Scientist: How does this antibody Fv sit on its target, a bacterial Imm45 family immunity protein?

Target: MTANNELVYKSNLKHTLGGDGNRRNAGIEPKDSLKLLIMKLIDHIEKYISRGTVFRLPATWPYEEQVDFMVFETQDDERPYGLIVSSGYKAGLILVKLPAECSLIETRGLSTQWIIDNWAKWIYPECDVSDVYVLERYIATPVD

Starting design: VH: DVQLQESGPSLVKPSQTLSLTCSVTGDYNEYADWSWIRKFPGNRLEYMGYVDYGGEADYNPSLKSRISITRDTSKNQYYLDLNSVTTEDTATYYCANHFLRYWGQGTLVTVSA VL: DIVLTQSPATLSVTPGNSVSLSCRASQSVSKRLHWYQQKSHESPRLLIKYASKLESGIPSRFRGRGRGTRFRLSINSVETEDFGMYFCQQSSKSPLTFGGGTKLEIK

Here is the predicted structure of the unmutated complex.
Amino acid sequence: MTANNELVYKSNLKHTLGGDGNRRNAGIEPKDSLKLLIMKLIDHIEKYISRGTVFRLPATWPYEEQVDFMVFETQDDERPYGLIVSSGYKAGLILVKLPAECSLIETRGLSTQWIIDNWAKWIYPECDVSDVYVLERYIATPVD
Amino acid sequence: DVQLQESGPSLVKPSQTLSLTCSVTGDYNEYADWSWIRKFPGNRLEYMGYVDYGGEADYNPSLKSRISITRDTSKNQYYLDLNSVTTEDTATYYCANHFLRYWGQGTLVTVSA
Amino acid sequence: DIVLTQSPATLSVTPGNSVSLSCRASQSVSKRLHWYQQKSHESPRLLIKYASKLESGIPSRFRGRGRGTRFRLSINSVETEDFGMYFCQQSSKSPLTFGGGTKLEIK
């Protein structure tokens, strides 16, 4: 949670806002820190996935060649979590609200295993779940 | 599971507007995109376009001057309007989900004088 | 538009024999190529997504393979229920397009 430590402007007119910024200069390159925060969903070791987590994955039309889906909480016990498109032209549209089975009973969060097992049925069958990456949180692009 | 059913006239006169309704029932995702596809005599399939849950549509460029795909979320219904039809628009029309996994049964529309 | 060319147009087979159907794309579609079956008076039925992923409920005698521009659908030991039309469809580029179909019929 270091998004608010520094403002860095980015004059990127051909890309959506989003991605990683330089937070620290003390021995860790932003590129190396970003790799440590990104791992494949199928390699995710924790039993739960928190709101604000981003799934990054290869996509097809009508999305760009890569798309982000962000986890959000609803106020609906029957559909406690959803995914919202968080990148590209379709950003801001709800993809799906997930059934109650998606919640891990022991903690407040999505069950990692449920997401893996139900990716094709509930989320995005156009992408193999083994190609999905997890960013534990959105890291704001610095404004220069 | 999801059930899709097309409805509308089976006969339309040339130059008129072909209007069809897709009704979706069952365990469906209200945020899903819904598509229209048609099958011509001779087994040629053509993807016509889709509408998203926000009401934005995207159309096959071959049809974009004549086609409108819309929705009524409160009725869970999706509509196809095809303007200025000719006999070349005679086909079986299907609605389907965005991934083309669930299809309606199809409705034959004949364009004839 | 990406043109999908299916061959042969008609394939006659005795039940119990195996067949292979071809789909060729005019440009690469990666693995974004899908296979459908349509029997008389029925809607298209999805068999295989992404070149090789068998849909739930589809018999294991169906197998897809390919990448890029060349794809095949194989049916091991054809059964009488398998006769009908087979279509490939690409989802790599808008507009989505279908192949012209292969009719599988009894010999």

Colleague: All structures and binding effects here are predictions from modelled interfaces, not measurements. Numbering runs sequentially along each chain, without an antibody scheme.

Target Trp61 lies against heavy-chain Tyr47, Tyr50, Asp58 and His98 and light-chain Ser94 and Leu96. Heavy-chain Asn29, Tyr31 and Tyr53 follow the target from Leu93 to Lys97, while heavy-chain Phe99 covers target Tyr124 to Glu126. Salt bridges join heavy-chain Asp52 to target Lys90 and light-chain Lys49 to target Glu126.

Scientist: What happens with heavy-chain D52A plus light-chain K49Q and L96Q?

Colleague: Predicted binding is far weaker, with no reliable pose. The mutations remove the charges that pair with target Lys90 and Glu126 and put a polar amide where leucine meets Trp61. Any of these could be responsible.

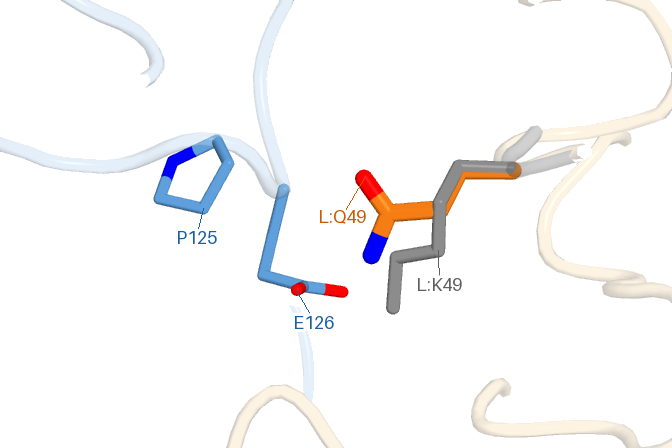
Light-chain K49Q, overlaid on the earlier pose near target Pro125 and Glu126, with the old side chain gray, the new orange and target residues blue. Dashes in these pictures mark polar contacts in a single prediction; the text follows the consensus of the predictions, so the two can differ.

Scientist: And heavy-chain N29V, in CDR-H1?

Colleague: It is a much poorer predicted binder than the start and cannot be placed confidently. Asparagine hydrogen-bonds to the backbone of target Leu95 and touches Val96. Valine's branched, nonpolar side chain cannot make that bond, which may explain the loss.

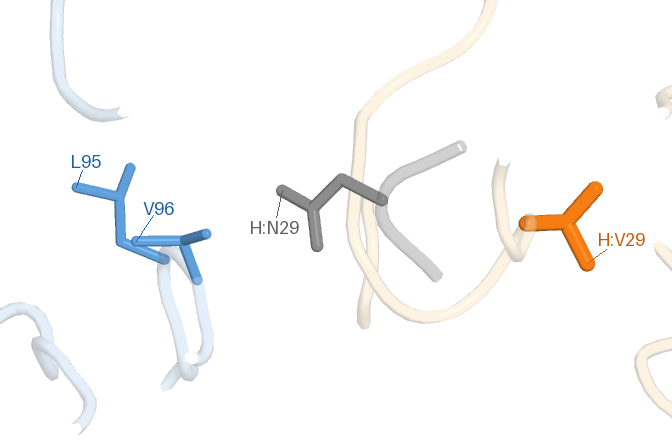
Heavy-chain N29V, overlaid on the earlier pose beside target Leu95 and Val96.

Scientist: What about light-chain R32Y, in CDR-L1?

Colleague: Predicted binding is about the same, so the starting design stays. Arginine's hydrogen bond to the backbone of target Ala59 gives way to tyrosine resting on Thr60, perhaps an even trade. Heavy-chain Tyr53 also loses its bond to target Ile94.

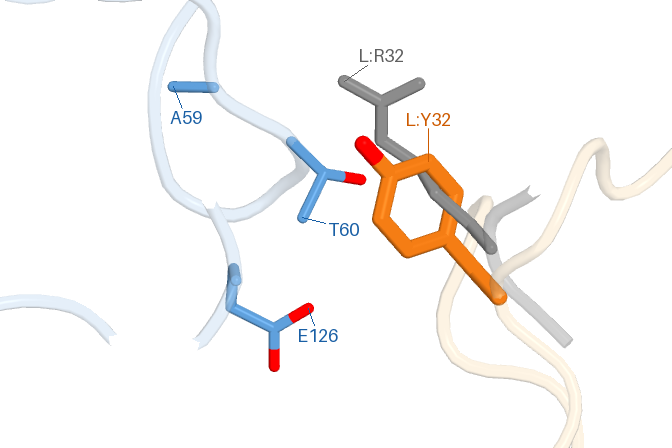
Light-chain R32Y with target Ala59, Thr60 and Glu126.

Scientist: How do heavy-chain N29Y and E56V fare with light-chain S94F?

Colleague: They are predicted to destabilize the complex greatly, leaving its arrangement uncertain. The asparagine that bonds to target Leu95 goes, a glutamate grazing Tyr89 turns nonpolar, and a large ring replaces serine beside Trp61. Lost bonding and crowding are both plausible causes.

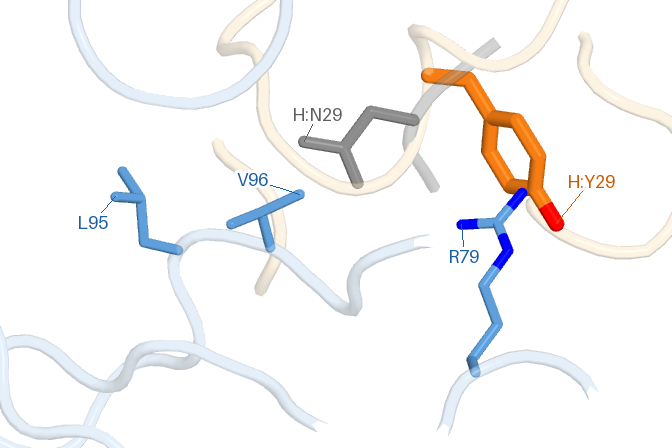
Heavy-chain N29Y with target Arg79, Leu95 and Val96.

Scientist: What does heavy-chain D58V do in CDR-H2?

Colleague: The modelled interface improves, making this the best design so far. Both residues lie against target Trp61, and valine may suit the ring without the cost of stripping water from a charge. But other contacts shift too, so the cause is uncertain. Target Lys90 switches from heavy-chain Asp52 to Asp33, light-chain Arg32 and Ser91 gain contacts with target Glu65 and Thr60 respectively, and light-chain Tyr50 stops hydrogen-bonding to target Glu126.

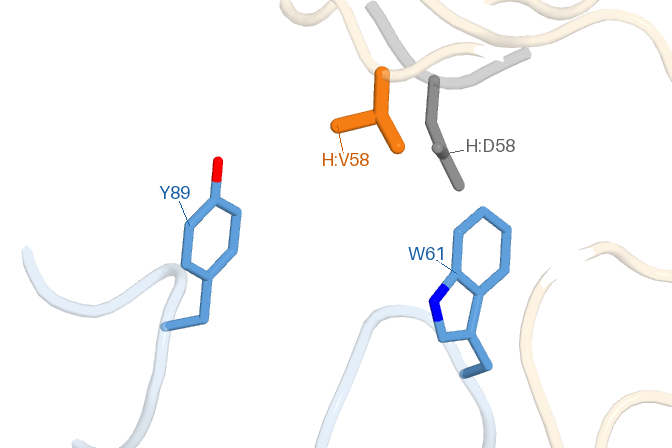
Heavy-chain D58V with target Trp61 and Tyr89.

Scientist: With Val58 kept, what about heavy-chain H98N in CDR-H3?

Colleague: Predicted binding hardly changes, and histidine stays. Its ring touches target Pro62, whereas asparagine finds no lasting partner, so that contact seems dispensable.

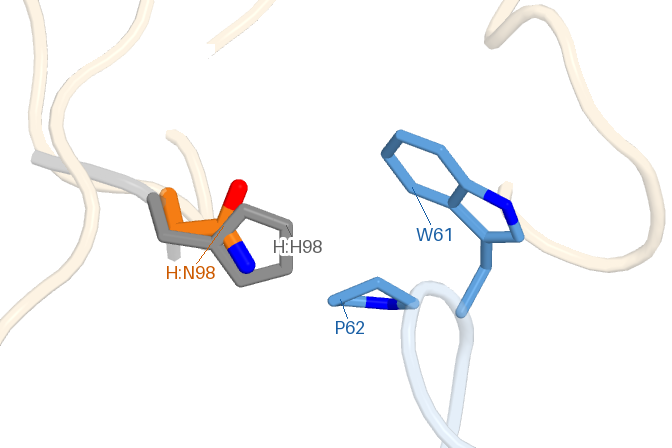
Heavy-chain H98N with target Trp61 and Pro62.

Scientist: And heavy-chain Y50K with V58Y?

Colleague: The pair is predicted to impair binding severely, and no dependable pose emerges. A flexible, charged lysine replaces the ring lying on target Trp61 and Pro62, while a bulky tyrosine replaces valine beside Trp61. Either could spoil the fit.

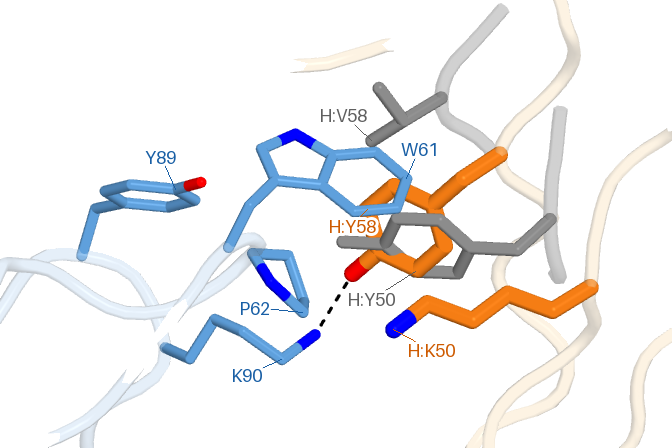
Heavy-chain Y50K and V58Y with target Trp61, Pro62, Tyr89 and Lys90.

Scientist: What comes of heavy-chain D33A and H98E with light-chain S91A?

Colleague: The design is a comparable predicted binder and is not kept. Heavy-chain Ala33 loses the salt bridge to target Lys90, and Glu98 only brushes the target. Light-chain Ala91 gives up target Thr60 but keeps a backbone-to-backbone bond with Trp61. New packing may compensate: heavy-chain Phe99 meets target Pro62 and Tyr63, and light-chain Tyr50 meets target Ala59.

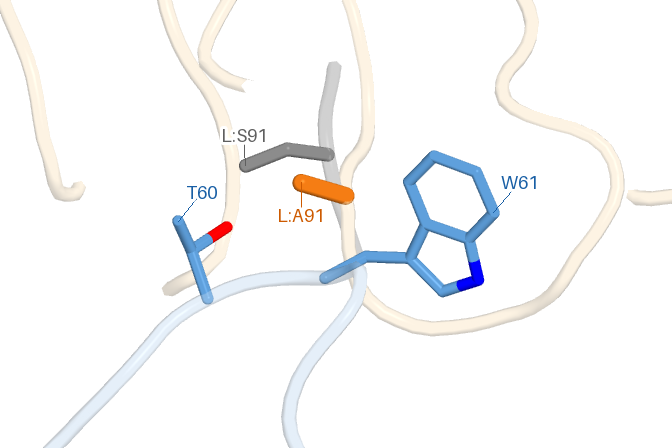
Light-chain S91A with target Thr60 and Trp61.

Scientist: How about light-chain Y50H and S94G?

Colleague: Predicted binding is stronger, and both carry forward. In CDR-L2, histidine gives up tyrosine's contact with target Thr60 but stays against Glu126 and bonds to its backbone. In CDR-L3, glycine scarcely reaches target Trp61, possibly giving it room. Heavy-chain His98 gains a bond to that tryptophan's backbone, while light-chain Ser91 loses its bonds to target Thr60. Neither mutation can be credited alone.

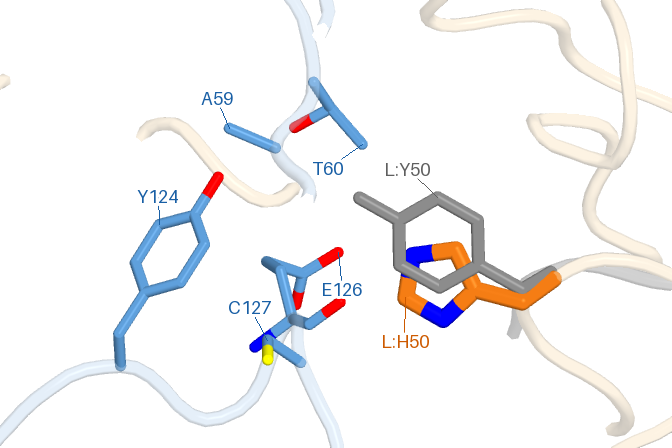
Light-chain Y50H with target Ala59, Thr60, Tyr124, Glu126 and Cys127.

Scientist: What if heavy-chain N29V and light-chain R32Y are now combined?

Colleague: The modelled interface deteriorates sharply, with no trustworthy placement. The side chains that bond to the target backbone at Leu95, Ala59 and Glu65 are gone. Given how each mutation fares alone, N29V is the likelier cause.

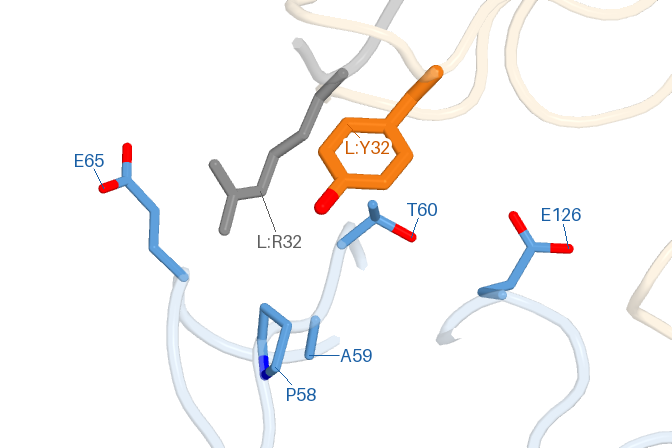
Light-chain R32Y with target Pro58, Ala59, Thr60, Glu65 and Glu126.

Scientist: And heavy-chain Y53R with R101W?

Colleague: Predicted binding stays level, so neither is kept. Arginine keeps tyrosine's contact with target Leu93 but bonds to the backbone at Leu95 instead of Ile94. Tryptophan extends the packing on target Pro125 to Glu126. Heavy-chain Asn29 leaves target Leu95 and Val96 for Trp122, and heavy-chain Asp27 pairs with target Lys121, so new contacts can apparently offset the loss of the asparagine's bond.

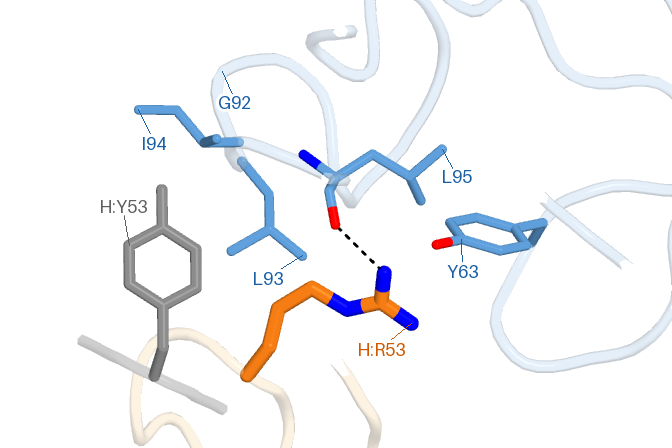
Heavy-chain Y53R with target Tyr63 and Gly92 through Leu95.

Scientist: What do heavy-chain Y31L and Y53N do alongside light-chain R32Y?

Colleague: They make a poorer predicted binder than the best design so far. Leucine still lies along the target's hydrophobic stretch but cannot hydrogen-bond to Lys97. Asparagine keeps the bond to target Ile94 without the ring's packing on Leu93 and Ile94. Light-chain Tyr32 retains only target Thr60. These losses could all contribute.

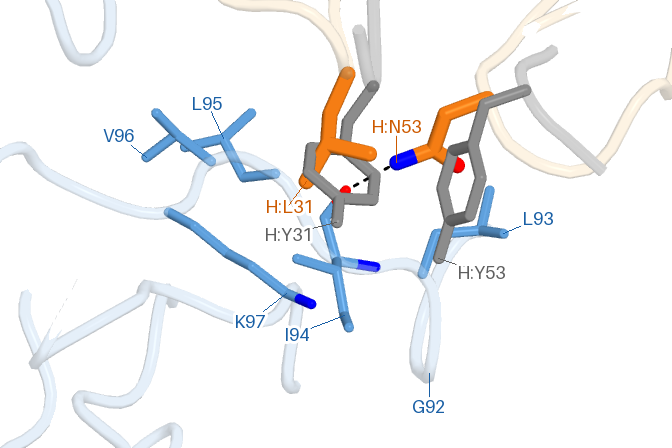
Heavy-chain Y31L and Y53N with target Gly92 through Lys97.

Scientist: What about light-chain G94I?

Colleague: Predicted binding is much weaker. Yet isoleucine rests against target Trp61, and light-chain Ser91 regains its bonds to target Thr60, so the contacts do not explain it. A bulky, branched residue may strain the loop or crowd the tryptophan.

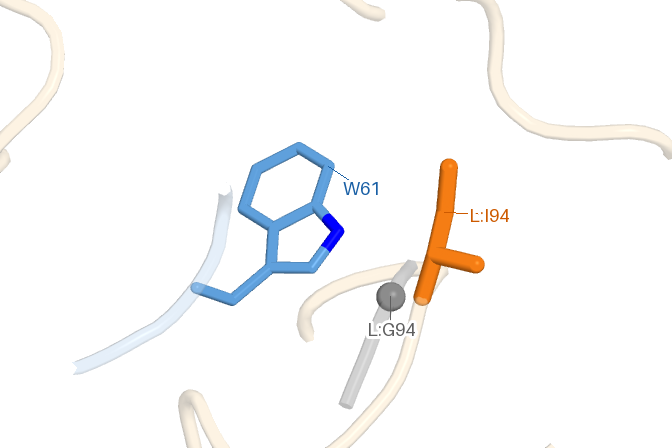
Light-chain G94I with target Trp61.

Scientist: And heavy-chain Y31L with Y53F?

Colleague: This is predicted to impair binding. Leucine keeps target Ile94 and Val96 but loses Lys97, and phenylalanine holds none of tyrosine's contacts with Leu93 and Ile94. Heavy-chain His98 also loses its bond to target Trp61. This stretch seems to suit side chains that both pack and hydrogen-bond.

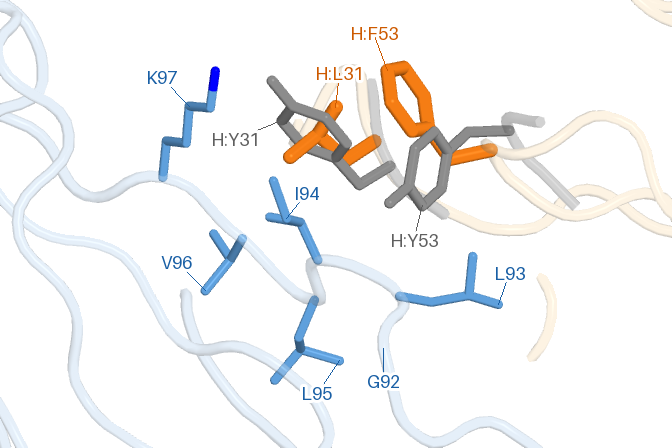
Heavy-chain Y31L and Y53F with target Gly92 through Lys97.

Scientist: How do heavy-chain Y28P, G54V and G55T fare?

Colleague: They are predicted to stabilize the complex, and all join the best design so far. Val54 reaches target Leu93, a hydrophobic contact glycine lacks. Positions 28 and 55 have no persistent target contact before or after, though they might shape their loops. Target Lys90 trades heavy-chain Asp33 for Asp52 and Tyr50, and heavy-chain Glu56 loses a bond to target Tyr89. Each mutation's share is unknown.

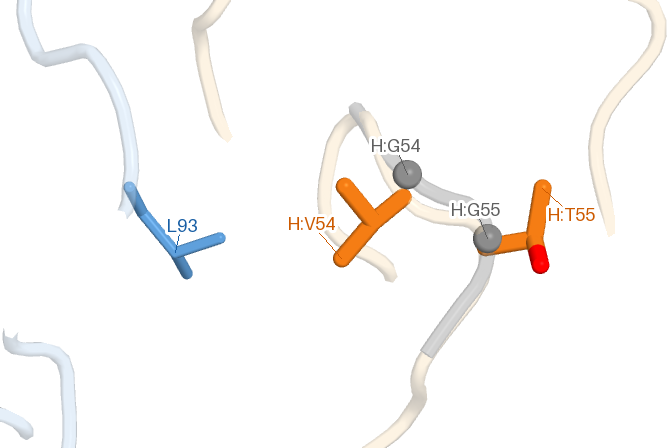
Heavy-chain G54V and G55T with target Leu93.

Scientist: What about heavy-chain V58D with light-chain S91A?

Colleague: Predicted binding is essentially unchanged, and neither carries forward. Aspartate still touches target Trp61, and alanine preserves serine's contacts with Thr60 and Trp61. New polar contacts, including a salt bridge from heavy-chain Asp27 to target Arg79, may mask a cost, or valine's earlier advantage may depend on its surroundings.

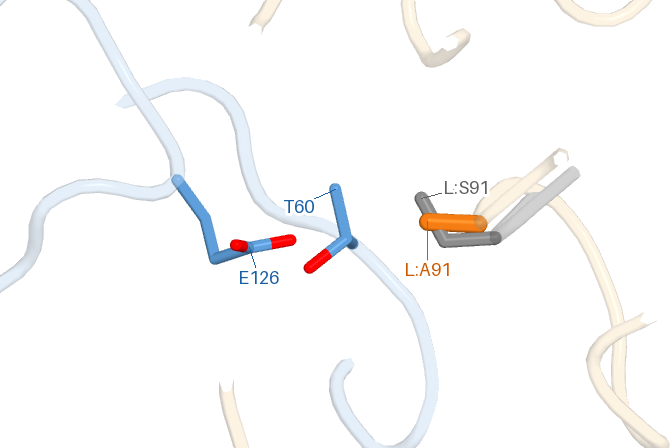
Light-chain S91A with target Thr60 and Glu126.

Scientist: And heavy-chain V58E with light-chain K31R?

Colleague: The modelled interface is about as good, so the best design so far stands. Glutamate stays against target Trp61 and forms a salt bridge with Lys90, which may repay the cost of placing a charge there. Neither residue at light-chain 31 engages the target steadily.

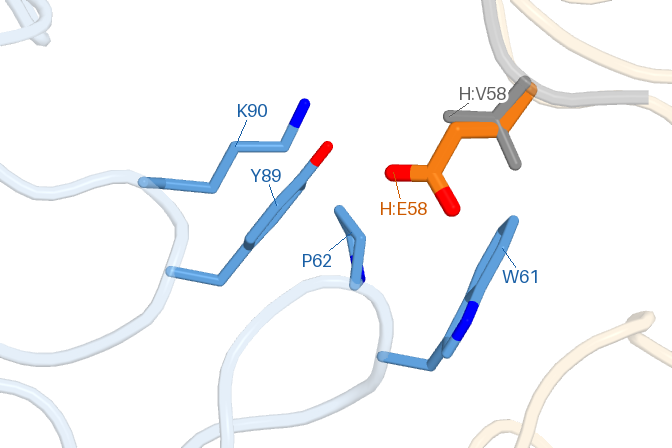
Heavy-chain V58E with target Trp61, Pro62, Tyr89 and Lys90.

Scientist: Which design is best overall?

Colleague: The one carrying heavy-chain Y28P, G54V, G55T and D58V with light-chain Y50H and S94G. It is a far better predicted binder than the start, with a confidently modelled interface.

Final design: VH: DVQLQESGPSLVKPSQTLSLTCSVTGDPNEYADWSWIRKFPGNRLEYMGYVDYVTEAVYNPSLKSRISITRDTSKNQYYLDLNSVTTEDTATYYCANHFLRYWGQGTLVTVSA VL: DIVLTQSPATLSVTPGNSVSLSCRASQSVSKRLHWYQQKSHESPRLLIKHASKLESGIPSRFRGRGRGTRFRLSINSVETEDFGMYFCQQSSKGPLTFGGGTKLEIK

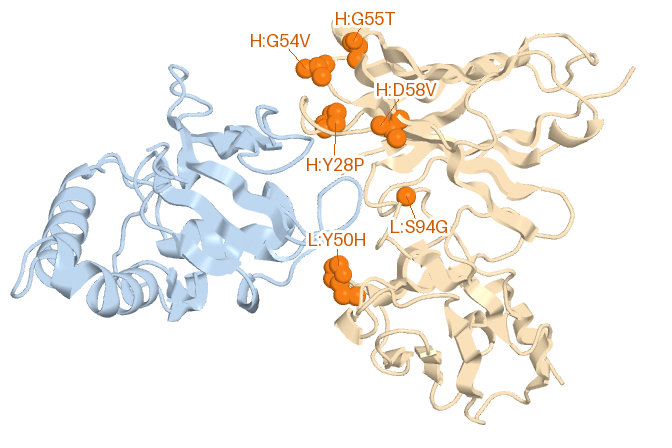
The final complex, with the target pale blue, the binder pale orange and side chains that differ from the start as orange spheres.

Scientist: So what does this target want from a binder?

Colleague: The predictions favor an aromatic and hydrophobic cradle for target Trp61, built from heavy-chain Tyr47 and Tyr50 and light-chain Leu96, with a small residue at light-chain 94. Valine suits heavy-chain 58, though acidic residues are tolerated in some combinations.

Along target Leu93 to Lys97, they favor packing combined with hydrogen bonds, as heavy-chain Asn29, Tyr31 and Tyr53 provide, with nonpolar Val54 alongside. Target Lys90 takes an acidic partner, heavy-chain Asp52. Heavy-chain Phe99 and light-chain His50 cover the region around target Glu126, while light-chain Lys49 and Lys53 pair with target Glu126 and Asp128.

The clearest things to avoid are valine at heavy-chain 29 and bulk at light-chain 94. On the evidence of combined mutations only, the predictions also disfavor replacing heavy-chain Tyr31 and Tyr53 together, putting lysine at heavy-chain 50, or removing the salt bridges while making the tryptophan's cradle more polar.